Nanobody edits against a mycobacterial DUF1643 protein

The target is a DUF1643 domain-containing protein from Mycobacteriaceae: MTNPTGTILTGLISSAVISDCGTYRYRLTRIWDKSKPILAWVMLNPSTADASTDDPTIRRCIAFAKAWGFGGITVINLYALRATDPKQLWQHPDPIGPENDAEIAKVAADHRMLIVIAWGSNATPGRAADVMRILANSHVVALGWTKSGQPRHPLYVRADTPPMRADIPPRRP

The starting nanobody, numbered sequentially along its chain, is: QVQLQESGGGLVQAGGSLRLSCAASGSISSNDMVTWYRQAPGKQREWVATMTPGGIVIYASSVEGRFTLSRDNAKNTVYLQMNSLKPEDTAVYYCNLDRGSGSYWGQGTQVTVSS

Predicted starting complex, target first:
């Protein structure tokens, strides 16, 4: 028997939690090895990736997870609004989305989750703080810090960047 | 199914050392993620140290430089070497092993650091 076209898709679990109207993506999951644990990512907002389609950010999150020995990723966001340009977040009356904090809380309640915060410099400090309160007892790491003290986005760090403790601020007296 | 048993806790004076062991009844795989947690009375459980399946070790800032996480897959045992102990390290320490399809916990071992 010949393998079907797209064998990389065979055995991959690929899903998304998207609102009925399509406006919000609350969670995206990719699993390539069920024998291994899943790495969680907290990003700024979803772009074009959906249940079956990856974007450059999701591909980079997968690459980090594979390099660290994980068998999958799950992605949640500060803002659930699907937008390719972050400026659209500030033009929308509800960029967070009504179910987003509940979805973040589900990830936080799963004690197995190692959680990478990586939303970059565009987050508002107030929203970032709200999400960090939800994650207060979670196992949180980062890839580094921007000059403004926000966790760096995976597209802007070296592929071999190790995870680091999220509770180390970038500045000390 | 894997059953975990922590040992090596006890009473120690500040500045002292303890080595915690987490023995597994089944095999520990290199694919397993291993985490030590601790819980002090009246507080929520907090993570202390994690080894990812790929072998990357991450420590909480409160213990980095003092604690060392290691594992010996041949002995099905995970270790937490704790040096330069402080009274704030007093807690019940729990070992967790996660292998994708399941998560396993020990019953905990008490560590008490006196001043």
């Amino acid at each position: 028997m010949t393998n079907p076209t797209g064998t990389i898709l065979t055995g991959l679990i690929s899903s998304a939690v998207i609102s009925d109207c399509g406006t919000y993506r609350y969670r995206l999951t990719r699993i390539w090895d069920k024998s291994k644990p899943i790495l969680a990512w907290v990003m700024l907002n979803p772009s074009t990736a959906d249940a079956s389609t990856d974007d450059p950010t999701i591909r980079r999150c997968i690459a980090f997870a594979k390099a660290w020995g994980f068998g999958g990723i799950t992605v949640i966001n500060l803002y659930a609004l699907r937008a390719t340009d972050p400026k659209q977040l500030w033009q929308h009356p509800d960029p967070i989305g009504p179910e987003n904090d509940a979805e973040i809380a589900k990830v936080a309640a799963d004690h197995r989750m190692l959680i990478v915060i990586a939303w970059g410099s565009n987050a508002t400090p107030g929203r970032a703080a709200d999400v960090m309160r939800i994650l207060a007892n979670s196992h949180v790491v980062a890839l580094g810090w921007t000059k403004s003290g926000q966790p760096r986005h995976p597209l802007y760090v070296r592929a071999d960047t190790p995870p680091m403790r999220a509770d180390i601020p970038p500045r000390r007296p | 199914q894997v059953q975990l048993q922590e040992s090596g806790g006890g009473l120690v004076q500040a500045g002292g050392s303890l080595r915690l062991s987490c023995a597994a009844s089944g095999s520990i795989s290199s694919n397993d993620m291993v985490t030590w947690y601790r819980q002090a009375p009246g507080k929520q459980r907090e993570w202390v140290a994690t080894m990812t399946p790929g072998g990357i070790v991450i420590y909480a800032s409160s213990v980095e430089g003092r604690f060392t996480l290691s594992r010996d897959n041949a002995k099905n045992t995970v270790y937490l070497q704790m040096n330069s102990l402080k009274p704030e390290d007093t807690a019940v320490y729990y070992c967790n092993l996660d292998r994708g399809s399941g998560s396993y916990w020990g019953q905990g071992t008490q560590v008490t650091v006196s001043s």

All structures and binding effects described here are computed predictions rather than measurements.

Trial 1 makes the binder edits T52→I and G100→W. In CDR2, T52 hydrogen-bonds to the backbone of target W68 and rests on F70; in CDR3, G100 only grazes target K34 to P37 and R112. The variant is predicted to bind worse than its parent, the best design so far. It docks differently, with I52 against target L114 and W100 near R165 and P170. Losing the threonine hydroxyl may release an anchor.

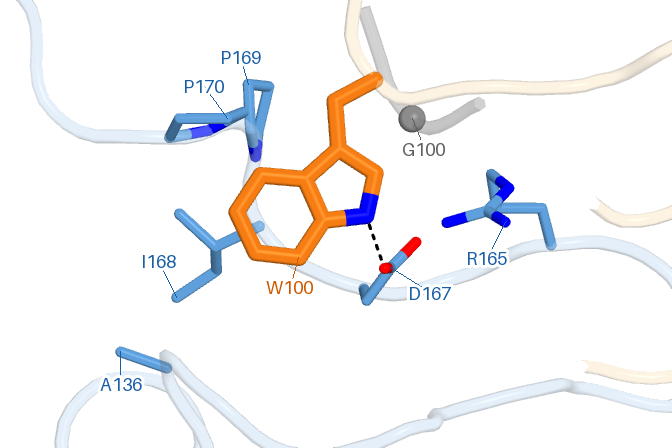
G100→W near target R165, D167, P169 and P170, with the designs superimposed (old side chain gray, new orange, target residues blue). Here and below, any dashes link polar atoms that lie close in one sampled model; the text follows the consensus of the predictions, so the two can differ.

Trial 2 combines P53→R with D98→N. CDR2's P53 sits against target P37, G69 and F70, and CDR3's D98 against target R112. Predicted binding is far worse. The pose changes, leaving R53 in a salt bridge with target D167 but near the like charge of R165. Arginine probably fits poorly on proline's compact, largely nonpolar patch.

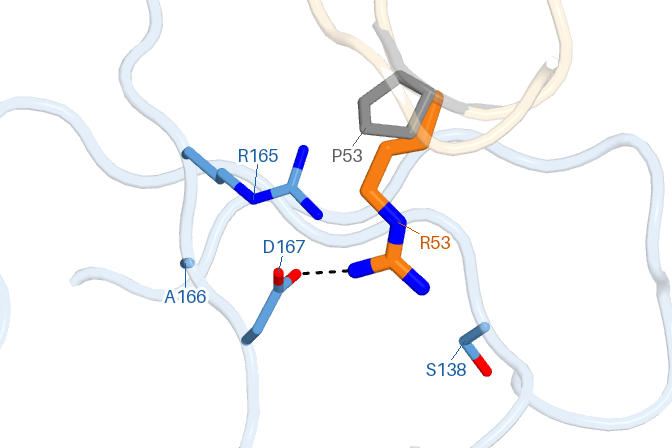
P53→R near target R165 and D167, with the designs superimposed.

Trial 3 tests D98→E and S101→F in CDR3, where D98 contacts target R112 and S101 brushes target K34. The model finds binding about as likely as before. E98 keeps the R112 contact, while F101 meets target I31 and I38 and forms a backbone hydrogen bond with R112. The added contacts bring no evident gain, and the starting design remains the parent.

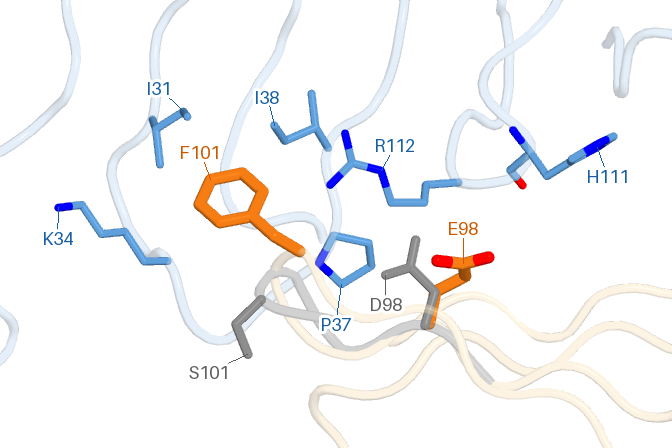
S101→F and D98→E beside target I31, I38 and R112.

Trial 4 pairs P53→R with I56→L in CDR2. P53 covers the target's P37, G69 and F70 patch, and I56 lies against target W68 and P163. By the model, this variant is less likely to bind. In an altered pose, R53 lies by the positive target R165 and L56 by L114, suggesting that the pair unseats CDR2.

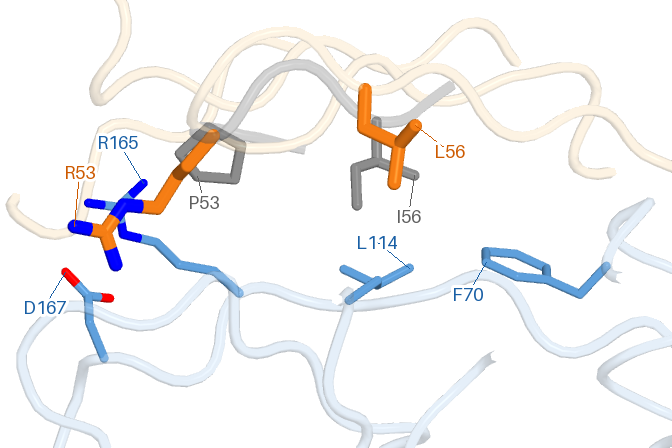
P53→R and I56→L with target F70, L114 and R165, with the designs superimposed.

Trial 5 introduces S30→N and D98→L. S30, in CDR1, has no lasting target contact, and D98 leans on target R112. The design is predicted to bind better and becomes the parent. L98 reaches target P37 as well as R112, while N30 barely reaches K36. Binder G100 and S101 gain backbone hydrogen bonds to target S35 and R112, respectively. Leucine plausibly suits the proline ring and arginine's hydrocarbon stem, although neither edit is tested alone.

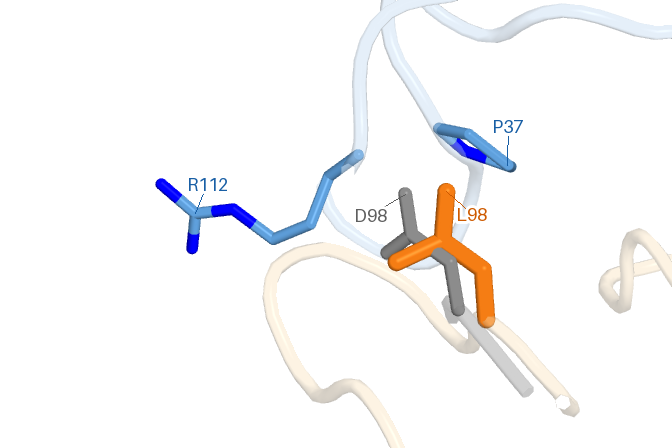
D98→L beside target P37 and R112.

Trial 6 applies N30→S and P53→R, replacing a glancing contact with target K36 and proline's fit against target P37, G69 and F70. Binding is far less likely, by the model. No reliable pose emerges, so new contacts cannot be read. Given the earlier R53 variants, losing proline is the stronger suspect.

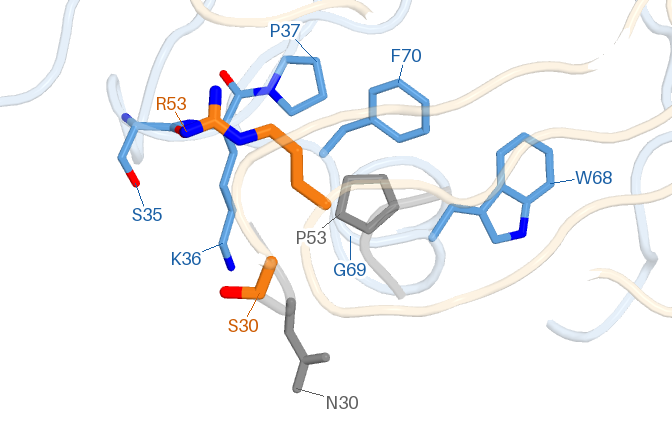
P53→R and N30→S with target K36, P37, G69 and F70.

Trial 7 makes N31→E in CDR1 and S103→W in CDR3. N31 hydrogen-bonds to target S35 and touches K36; S103 hydrogen-bonds to target H111 and touches R112. The prediction is for worse binding. E31 still meets K36, and W103 lies on H111 and R112, but both hydrogen bonds disappear, which may cost more than the extra bulk returns.

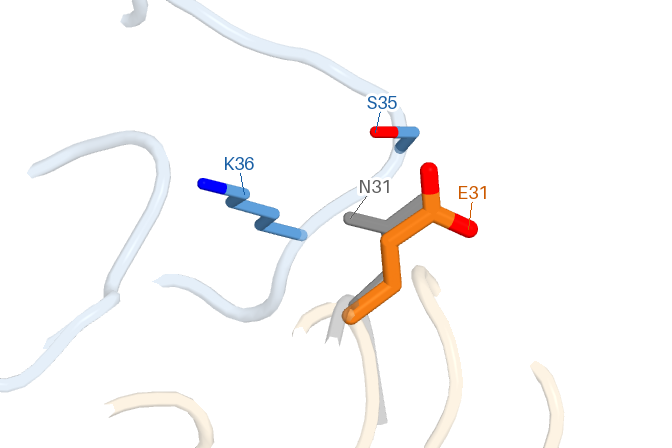
N31→E beside target S35 and K36.

In trial 8 the edits are P53→I and I56→M, at residues that together contact target P37, W68, G69, F70 and P163. The variant is predicted to bind far worse. It has no dependable pose. Both replacements are nonpolar, so CDR2 seems to need a particular shape, perhaps including the backbone constraint of proline's ring.

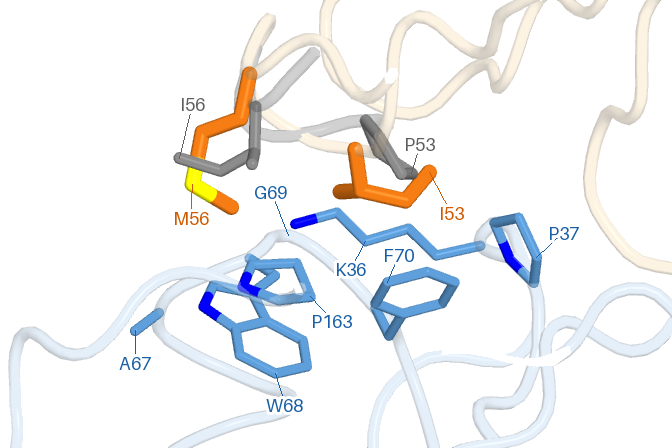
P53→I and I56→M, superimposed on the parent's pose, near target P37, W68, F70 and P163.

Trial 9 replaces two glycines through G54→H and G100→F. Their backbones hydrogen-bond to those of target W68 and S35, respectively. The model makes binding far less likely. H54 keeps its bond and adds others to target A67 and G69, and F100 spreads over target I31, K34 to K36 and I38. However, the bonds from binder 100 to S35 and from S101 to target R112 are lost, so bulk may disturb the CDR3 backbone.

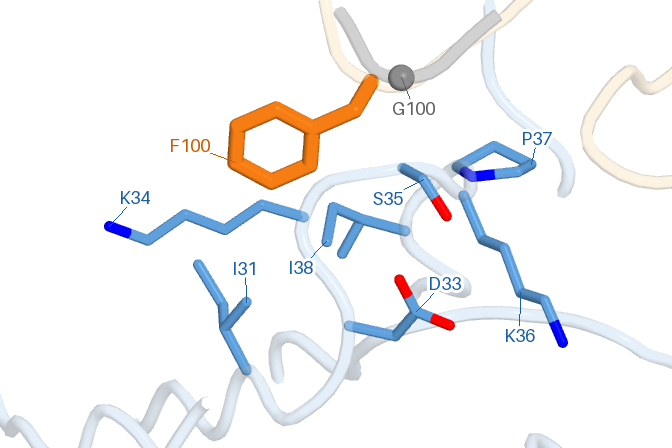
G100→F among target I31, K34, S35, K36 and I38.

Trial 10 joins T52→A to P53→R. T52 bonds to the target W68 backbone and shares target F70 with P53. Far worse binding is predicted. The model settles on no trustworthy pose, plausibly because a hydroxyl anchor and the neighboring ring go together.

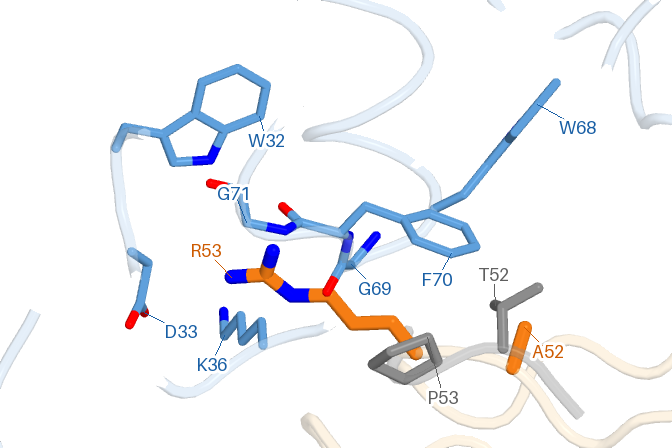
P53→R and T52→A, superimposed on the parent's pose, near target W68, G69 and F70.

Trial 11 tests N31→E with P53→Q. N31 engages target S35 and K36, and P53 occupies the adjacent P37 patch. This design is far less likely to bind, by the model. Its pose is too uncertain to interpret, but uncharged glutamine in this pair suggests that the difficulty at 53 goes beyond arginine's charge.

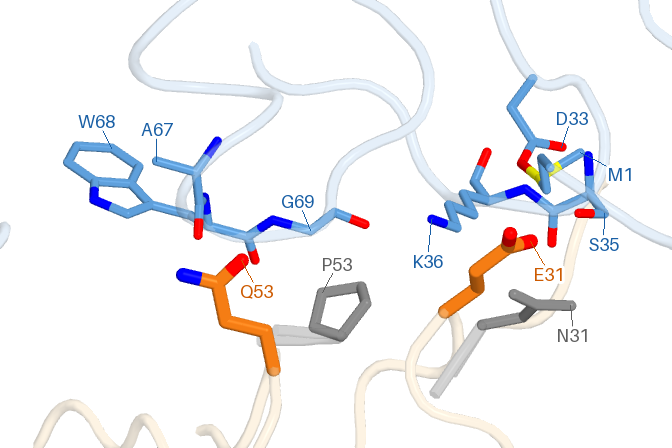
P53→Q and N31→E, superimposed on the parent's pose, near target S35, K36 and G69.

Trial 12 carries N31→S and S101→F. N31 hydrogen-bonds to target S35, and S101 has a backbone bond with target R112. Predicted binding is essentially unchanged, and the parent stays. S31 touches target K36 without the S35 bond, while F101 keeps its backbone bond and again reaches target I31 and I38. Binder W47 loses contact with target R165. The edits may each be tolerated, or may offset one another.

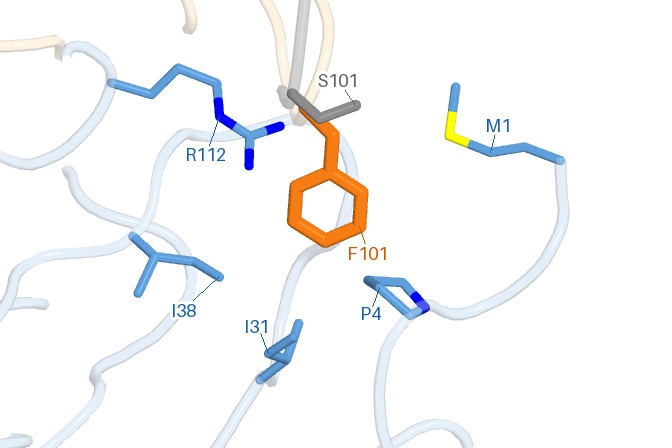
S101→F beside target I31, I38 and R112.

Trial 13 makes T50→H in CDR2 and G100→E. T50 rests on target H139, and G100 bonds to the target S35 backbone. The pair is predicted to bind far worse. H50 meets target L114 instead, and E100 only skims target K34, S35 and R112. Despite gains elsewhere, both CDR3 backbone bonds vanish and binder L98 leaves target P37, suggesting a displaced loop.

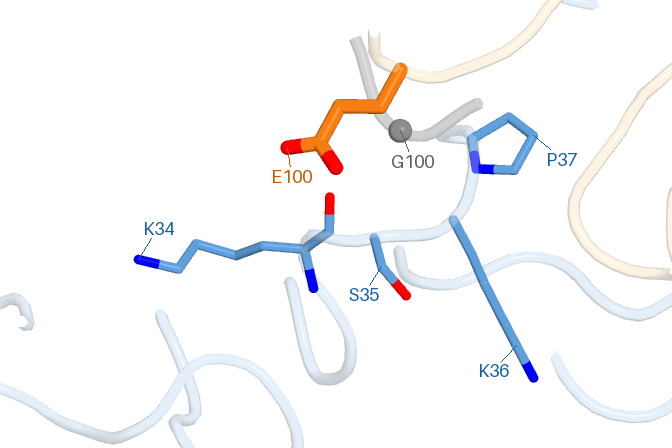
G100→E near target K34, S35 and K36.

Trial 14 combines P53→R and L98→D. Both old residues touch target P37, and L98 also contacts R112. By the model, binding becomes far less likely. The binder adopts another pose, with R53 salt-bridged to target D167 and D98 against target R165. These charged contacts apparently cannot replace the nonpolar fit around P37.

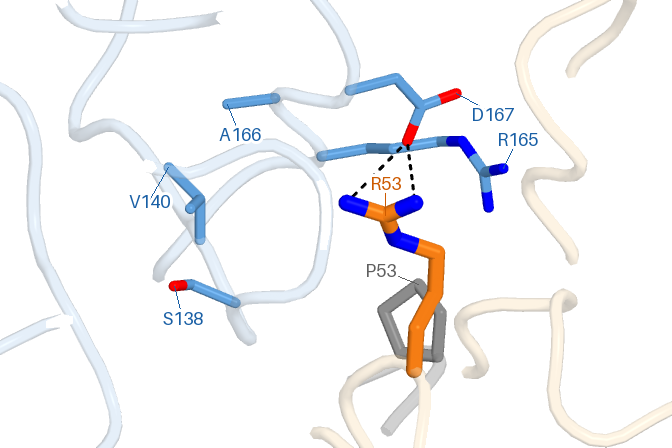
P53→R near target R165 and D167, with the designs superimposed.

Trial 15 introduces P53→Q and G54→N, where P53 contacts target P37, G69 and F70 and G54 bonds to the target W68 backbone. The variant's predicted binding is far worse. Q53 and N54 hydrogen-bond to the backbones of target G69 and A67, respectively, but the F70 contact at 53 and the W68 bond at 54 are gone. The original close fit probably matters more.

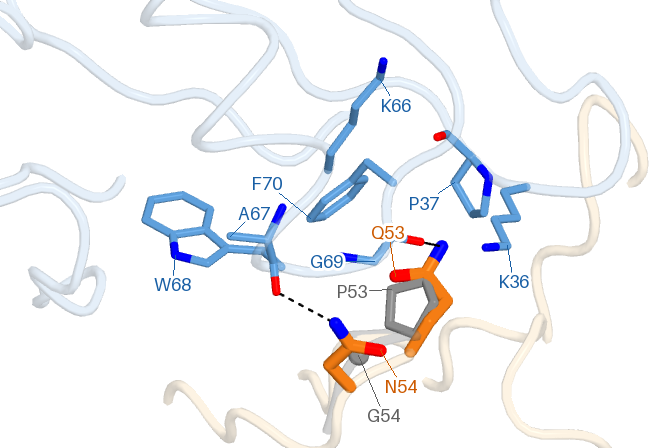
P53→Q and G54→N beside target P37, A67, W68, G69 and F70.

Trial 16 applies S29→T and G54→A. S29, in CDR1, makes no persistent target contact, and G54 has its backbone bond with target W68. The model rates this design more likely to bind, and it becomes the parent. T29 stays clear of the target, while A54 keeps the bond and adds packing against W68. A methyl group may fill space without disturbing the turn, though T29 could contribute indirectly.

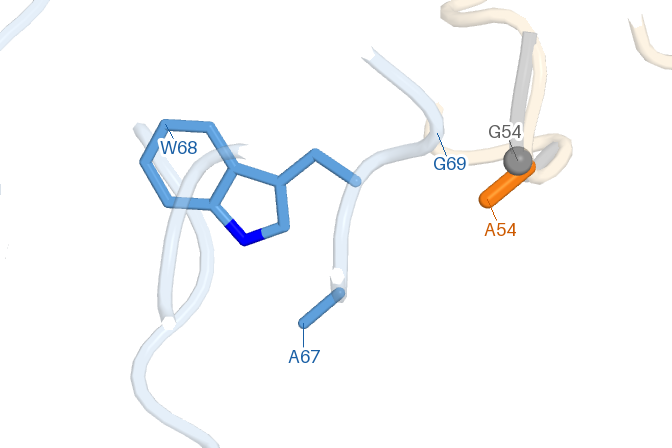
G54→A beside target A67, W68 and G69.

Trial 17 tests N31→F and L98→K. N31 lies against target S35 and K36, and L98 against target P37 and R112. The design is predicted to bind far worse. F31 finds no stable contact, and K98 keeps only R112, although binder D32 now touches P37. Lost packing and a positive charge beside arginine are both plausible causes.

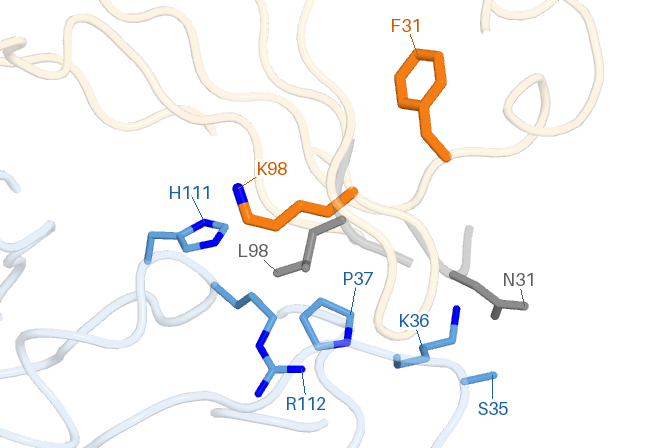
L98→K and N31→F near target S35, K36, P37 and R112.

The best design comes from trial 16 and carries S29→T, S30→N, G54→A and D98→L. It is predicted to bind far better than the start, with a confidently modelled interface.

Its sequence is: QVQLQESGGGLVQAGGSLRLSCAASGSITNNDMVTWYRQAPGKQREWVATMTPAGIVIYASSVEGRFTLSRDNAKNTVYLQMNSLKPEDTAVYYCNLLRGSGSYWGQGTQVTVSS

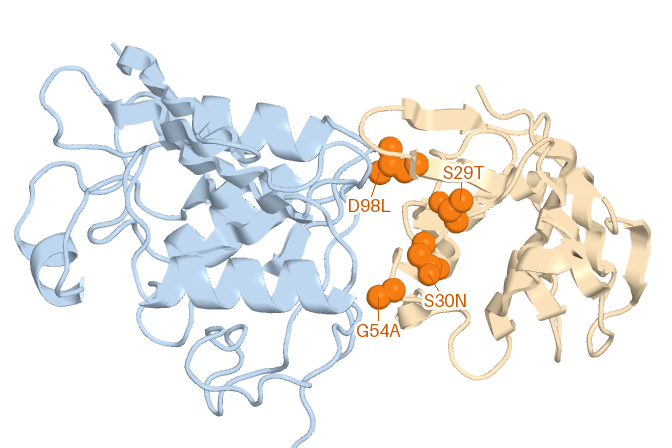
The final complex, with the target pale blue, the binder pale orange and side chains differing from the start as orange spheres.

The predictions favor a compact CDR2 against target P37 and W68 to F70: a hydroxyl at binder T52, proline at 53, a small alanine at 54 and isoleucine at 56. Binder W47 and T50 cover target H139, and I58 meets target V141 and P163. In CDR3 they favor nonpolar leucine at 98 against target P37 and R112, glycine at 100 for the backbone bond to target S35, and serine at 103 for the bond to target H111. Binder 31 suits a small polar residue, and 101 appears to accept phenylalanine without benefit.

The predictions disfavor replacing P53, enlarging G100, going beyond alanine at 54 or placing lysine at 98. Because all edits come in pairs, these preferences are inferences. Across the trials, added contacts do not appear to compensate for losing the pose or its backbone hydrogen bonds.